# Mutating a nanobody against a cold-shock protein

The target is a cold-shock protein, with the sequence: MATGTVKWFNATKGFGFIQPDAGGADVFVHISAVERAGLRSLADGQKVSYEVEQDRRTGKSSAGNLQAI

The binder is a nanobody, numbered sequentially rather than by an antibody scheme, and it starts as: QVQLVETGGGLVQAGGSLRLSCAASGRSISRYLMAWFRQAPGTEREFVALIRKGGSTNYADSVKGRFVISRDNDKNMAYLQMNSLKSEDTAIYYCGAADYDYSGAATQDEVIDYWGQGTQVTVSS

Modelled complex:
Amino acid sequence: MATGTVKWFNATKGFGFIQPDAGGADVFVHISAVERAGLRSLADGQKVSYEVEQDRRTGKSSAGNLQAI
Amino acid sequence: QVQLVETGGGLVQAGGSLRLSCAASGRSISRYLMAWFRQAPGTEREFVALIRKGGSTNYADSVKGRFVISRDNDKNMAYLQMNSLKSEDTAIYYCGAADYDYSGAATQDEVIDYWGQGTQVTVSS
């Protein structure tokens, strides 16, 4: 489990990025993960907890198991 | 809006080299992160390489050390130099451009705002 701050989220494009509290590269978040968390959108500067989910076939990674904190 | 056209694909023997070019028109690529993706039959399109506006790069693990992405903003071109090619590199290669110049690896198709039509690369034994 990781925590971070939403850098930006664009609901029209359907994705955004989280800046990790621990530093390092921004983490991609898709609107489907936001909806699975019961949220309609994310706001810039919003604090979240998340898990990095990786597609083993493609190497793609994204935030999942989102919670507002 | 920018238009992207890939060239340089073709048939090459395993162990060989090939250089792909991505010609842009309509807008300067200086405003974009540029990336290459590829798609083999029956698979999802996968990230290959990116180069940010400032010139820093990231690569998929499968191509690191063999491929080199570059950009020439004056000529409005991006390139992918592919060395030590393997049969597993056979795919249609797509050039992409993104408005967002993010600091992490661009492994998701959704980040790319503009796509080329693709160029076929076939690596034979």

All structures here are computer models, and the binding effects are predicted from them rather than measured.

## V111R

The V111R variant's predicted grip on the target is looser than before. The mutation replaces a compact hydrophobic side chain in the binder's CDR3 loop with a long, positively charged one. Neither version settles into a reliable position on the target, so contacts cannot explain the difference. The starting design remains the baseline, the design that is mutated next and used for comparison.

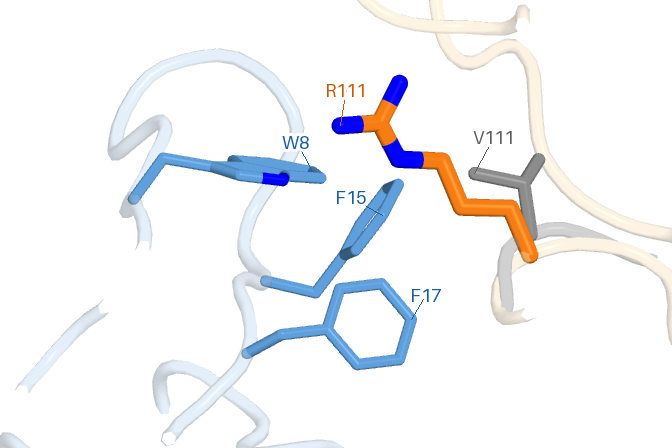
V111R, with the old binder overlaid on the new pose, shows the old side chain in gray, the new one in orange and target residues W8, F15 and F17 in blue. Only one of the repeated predictions is pictured each time, with dashes for its possible hydrogen bonds; the description keeps to bonds found in a majority of the models.

## A106V+T107L

Here's the takeaway for A106V+T107L: predicted binding improves. Where the baseline has no dependable pose, this variant places the binder's V106 against G59 and K60 in a target strand, with L107 just grazing K60.

Both CDR3 mutations add hydrophobic bulk. Glycine leaves the backbone exposed and lysine has a long hydrocarbon stem, so this patch plausibly suits valine. V106 makes the fuller contact, but the mutations arrive together and we cannot divide the credit. Both enter the baseline.

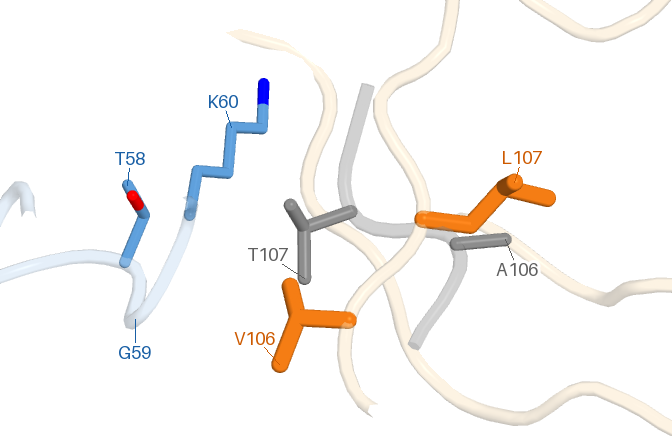
A106V+T107L is shown with target residues T58, G59 and K60, the old binder overlaid on the new pose.

## S103G

The predicted binding call for S103G is essentially no change. In the binder's CDR3, S103 rests against A25 in a target loop and hydrogen-bonds to the backbone of neighboring D26. Glycine loses that bond and only brushes A25. These serine contacts apparently contribute little, as can happen when water is an equally good hydrogen-bond partner. The baseline keeps S103.

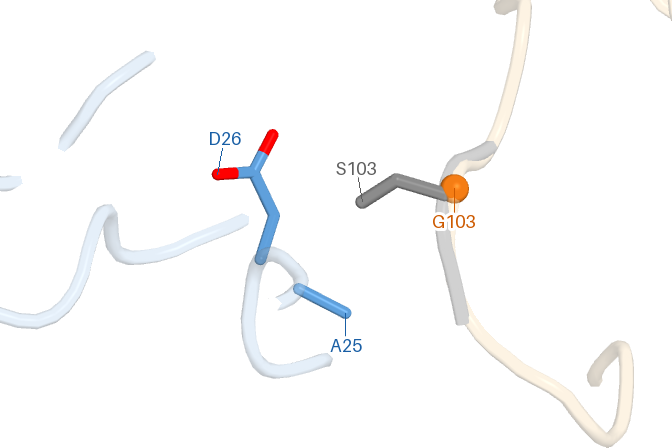
S103G is shown with target residues A25 and D26.

## Q108H

Change: Q108H. Predicted effect on the binder's hold on the target: much tighter. Glutamine at this CDR3 position lies against the target's strand residues F28 and K60 and hydrogen-bonds to the backbone of S61. Histidine does the same, so the contacts alone do not explain the gain.

One possibility is that a flat, rigid ring fits better between a phenylalanine and a lysine stem, while still offering a nitrogen for the hydrogen bond. H108 joins the baseline.

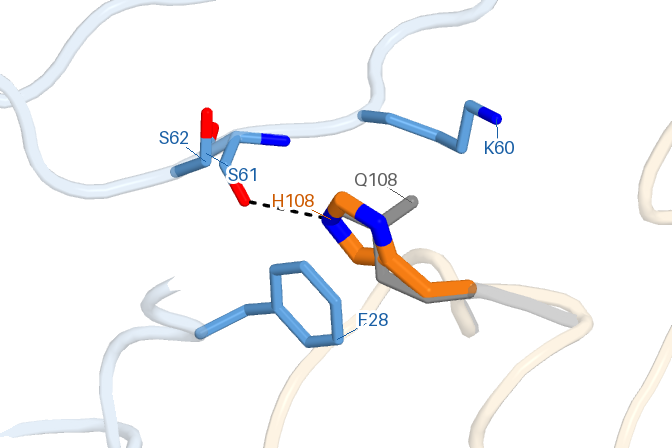
Q108H is shown with target residues F28, K60, S61 and S62.

## Y102P

Now, when it comes to Y102P, predicted binding gets much worse. The binder's Y102, in CDR3, leans on F17 in a target strand, and proline still touches that residue. Keeping a partner does not guarantee keeping the quality of the contact. Proline lacks tyrosine's broad aromatic face and also restricts the backbone, and either difference could be responsible. Y102 stays.

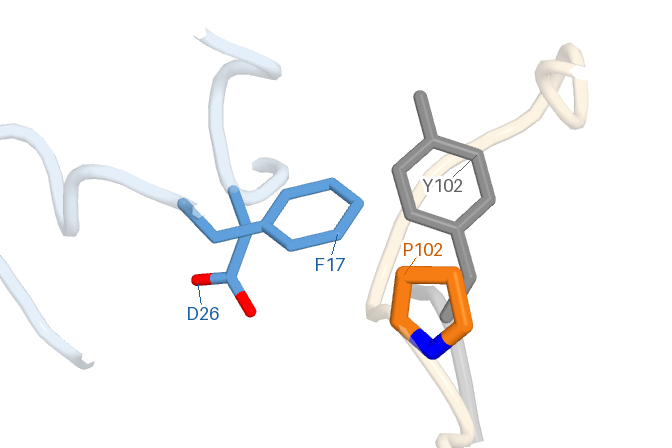
Y102P is shown with target residues F17 and D26.

## E110R+D113E

The E110R+D113E variant's modelled grip on the target is far looser than before. In the baseline's CDR3, E110 lies against the target's F15 and F28, while D113 forms a salt bridge with K13 in a target loop. The variant has no reliable pose.

E110R reverses a charge and lengthens the side chain. D113E preserves the charge but extends it by a carbon, which could upset the salt bridge's geometry. Either or both may be costly, and neither is kept.

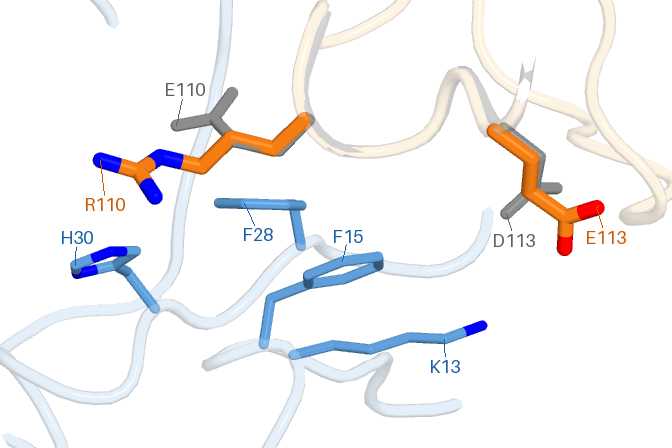
E110R+D113E is shown with target residues K13, F15, F28 and H30.

## Y100M+V106K

Here's the takeaway for Y100M+V106K: predicted binding deteriorates sharply. The binder's Y100, also in CDR3, contacts the target's aromatic W8 and F17 and hydrogen-bonds to D26, while V106 covers the target's G59 and K60. With both replaced, the model cannot place the binder with confidence.

Methionine has neither tyrosine's ring nor its hydroxyl, and lysine at 106 would bring a positive charge near the target's K60. Both are reasonable explanations, but this variant cannot separate them. The baseline stands.

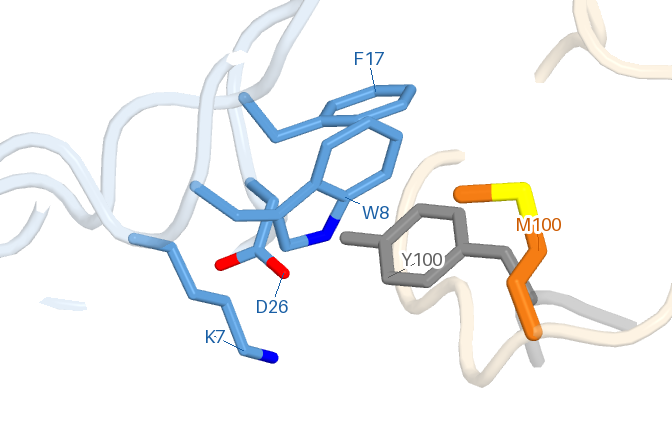
Y100M is shown with target residues K7, W8, F17 and D26, the variant overlaid on the earlier design's pose.

## E110Y

The predicted binding call for E110Y is a large loss. Because the binder's E110 touches the target's F15 and F28, tyrosine might seem a natural partner, yet the variant no longer docks in a dependable way. The site may lack room for a ring, or the negative charge may matter. Both readings also fit the earlier variant containing E110R. Aromatic neighbors do not automatically call for an aromatic residue, and E110 stays.

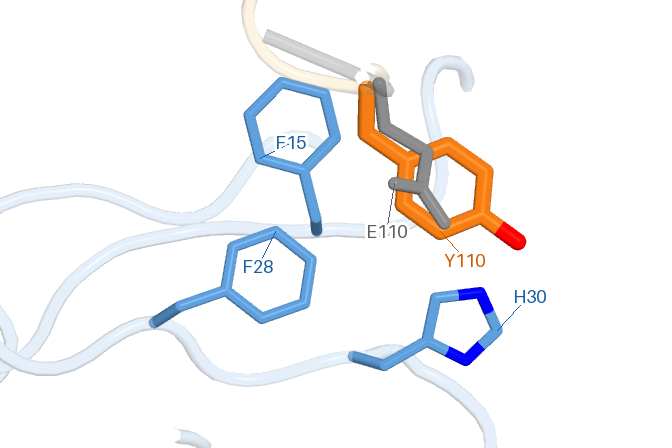
E110Y is shown with target residues F15, F28 and H30.

## H108S

Change: H108S. Predicted effect on the binder's hold on the target: much looser. The binder's H108 spans the target's F28 and K60 and bonds to the S61 backbone, whereas the serine variant has no trustworthy pose. Serine can form hydrogen bonds, but it is probably too short to reach that backbone and fill the space. The baseline retains H108.

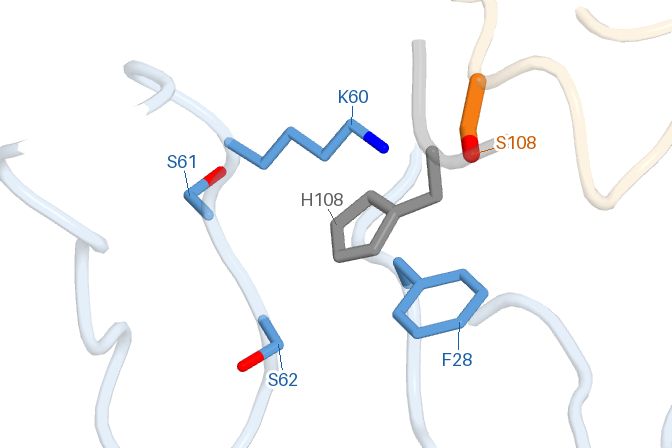
H108S is shown with target residues F28, K60, S61 and S62.

## H108F+V111L

Now, when it comes to H108F+V111L, predicted binding gets far worse. In the baseline, H108 makes its contacts with the target's F28, K60 and S61, and V111 nestles against the target's F15, F17 and F28. The variant's placement is uncertain.

Phenylalanine keeps a ring at 108 but cannot form histidine's hydrogen bond. Leucine keeps 111 hydrophobic but is larger and branches farther from the backbone. We cannot tell which matters more, and both are discarded.

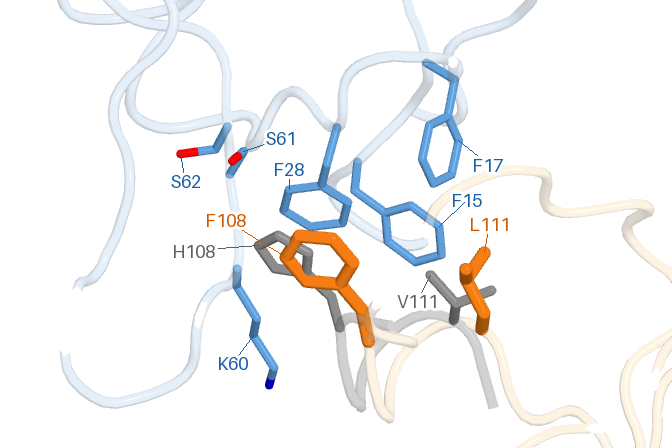
H108F+V111L is shown with target residues F15, F17, F28, K60, S61 and S62.

## S103N

The S103N variant's predicted grip on the target is tighter than before. In the current baseline, which carries H108, the binder's S103 only skims the target's A25 and D26. Asparagine sits against both and hydrogen-bonds to the D26 backbone.

Its longer reach and amide group probably let it engage this loop more fully. That fits the glycine result: serine contributes little, so removing it costs little, while a somewhat larger polar residue has something to add. N103 enters the baseline.

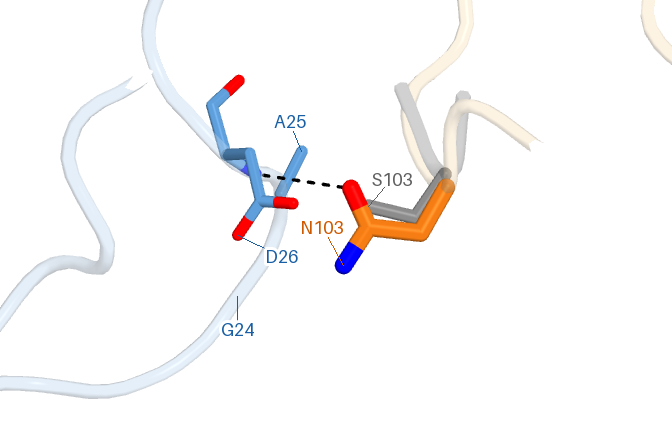
S103N is shown with target residues G24, A25 and D26.

## V106P+H108R

Here's the takeaway for V106P+H108R: modelled binding deteriorates greatly. The binder's R108 keeps histidine's contacts with the target's F28 and K60 and the bond to the S61 backbone. P106, however, loses valine's hold on G59 and K60 and finds no steady partner.

The effects spread along CDR3. The binder's N103 stops resting on the target's A25 and D26, and trades its side-chain hydrogen bond for bonds from its own backbone to D26. The binder's Y102 also comes to touch D26. Proline may reshape the loop, or arginine may sit poorly beside the target's positive K60. Neither mutation is carried forward.

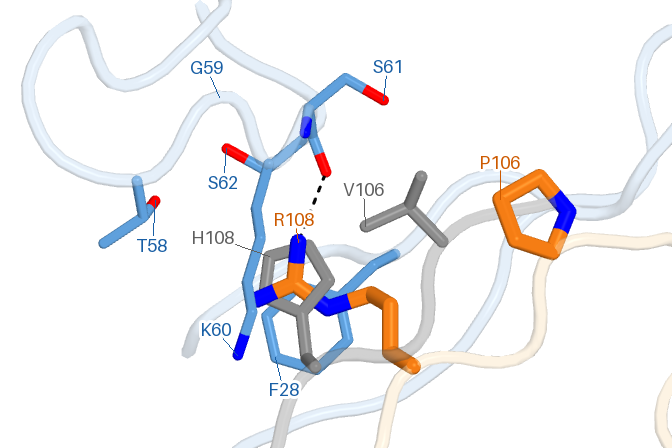
V106P+H108R is shown with target residues F28, T58, G59, K60, S61 and S62.

## H108L

The computed binding call for H108L is a heavy loss. Leucine still touches the target's F28 and K60 but cannot hydrogen-bond to the S61 backbone. The binder's V106 also comes away from the target's G59 and K60, while Y102 gains contact with D26.

This suggests that hydrophobic bulk alone is insufficient at 108, and that histidine helps position the surrounding loop. The hydrogen bond cannot be the whole story, since glutamine makes it too and fares much worse than histidine. H108 stays.

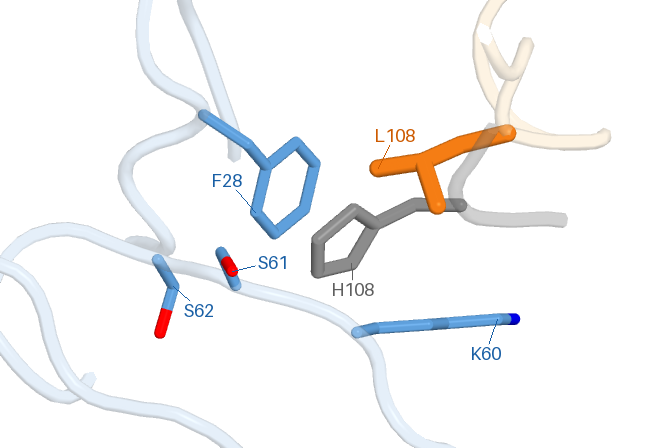
H108L is shown with target residues F28, K60, S61 and S62.

## V111I

Change: V111I. Predicted effect on the binder's hold on the target: far looser. The binder's V111 touches the target's F15, F17 and F28 together, but isoleucine keeps only F17. The likely lesson is a close steric fit, in which even an extra methylene group prevents the side chain from seating among the rings. The variants containing the larger arginine and leucine are consistent with this, though they are less direct evidence. V111 is retained.

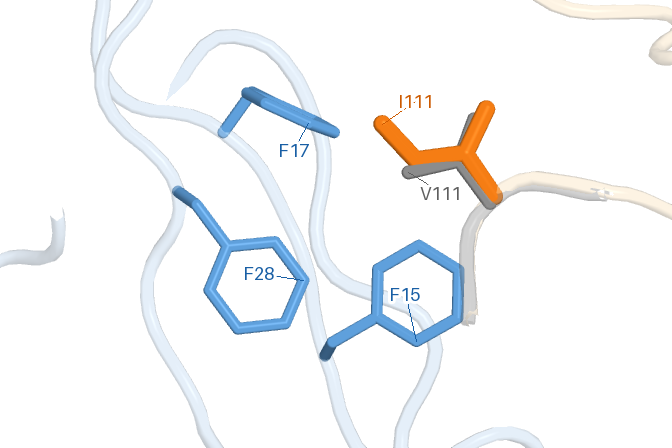
V111I is shown with target residues F15, F17 and F28.

## G54S

Now, when it comes to G54S, predicted binding stays about where it was. This position lies in the binder's CDR2, and neither glycine nor serine makes lasting contact with the target. A small change away from the interface apparently has little to act on. The baseline keeps G54.

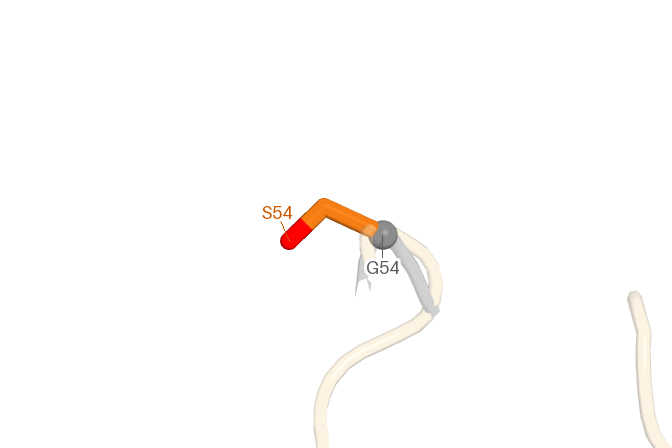
G54S is shown with no target residue close enough to draw.

## Y102R+H108K

The Y102R+H108K variant's predicted grip on the target is much looser than before. The baseline sets Y102 against the target's F17 and H108 against F28, K60 and the S61 backbone, but the variant yields no credible pose. Both mutations exchange a ring for a flexible, positively charged chain, which plausibly fits these aromatic sites less well. Their individual effects are unresolved, and neither is kept.

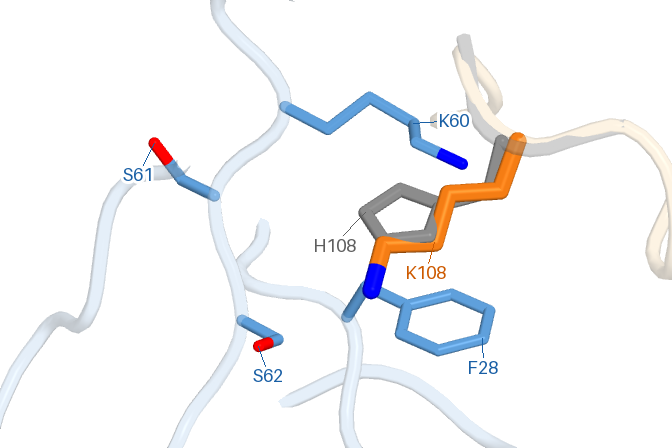
H108K is shown with target residues F28, K60, S61 and S62, the variant overlaid on the earlier design's pose.

## The resulting design

The best design overall carries S103N+A106V+T107L+Q108H. It is predicted to bind far better than the starting nanobody, and its interface is modelled with confidence.

Its sequence is: QVQLVETGGGLVQAGGSLRLSCAASGRSISRYLMAWFRQAPGTEREFVALIRKGGSTNYADSVKGRFVISRDNDKNMAYLQMNSLKSEDTAIYYCGAADYDYNGAVLHDEVIDYWGQGTQVTVSS

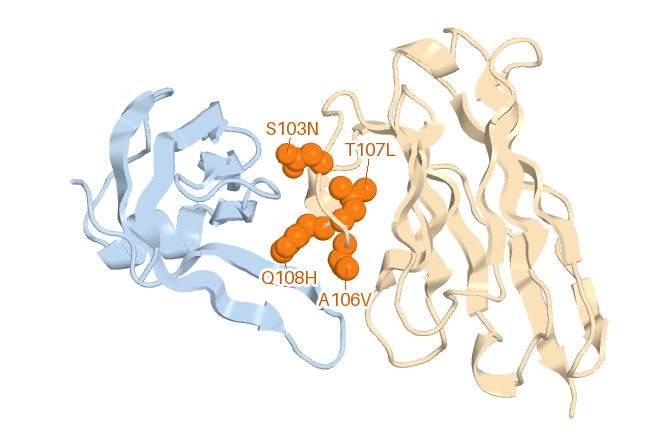
The whole final complex shows the target in pale blue, the binder in pale orange and the side chains that differ from the start as orange spheres.

## What this target wants from a binder

The predictions favor a CDR3 that covers the target's aromatic strand residues and makes polar contacts around them. On the binder, that means valine at 111 against the target's F15, F17 and F28, glutamate at 110 against F15 and F28, and tyrosine at 102 against F17. Histidine is preferred at 108, where it combines a flat ring against the target's F28 and K60 with a hydrogen bond to the S61 backbone. At 103, asparagine's amide suits the target's A25 and D26 loop.

The favored design also has Y100 reaching the target's W8, F17 and D26, V106 covering G59 and K60, L107 beside it, and D113 pairing with K13. These binder positions are changed only in pairs, so their individual requirements are less certain.

The predictions argue against enlarging the binder's 111, placing tyrosine at 110 or proline at 102, and replacing H108 with a very short or purely hydrophobic side chain. Every variant that introduces arginine or lysine into CDR3 also fares worse, though most carry another mutation. Above all, the models favor a precise fit, since even a conservative substitution can be costly on this aromatic surface.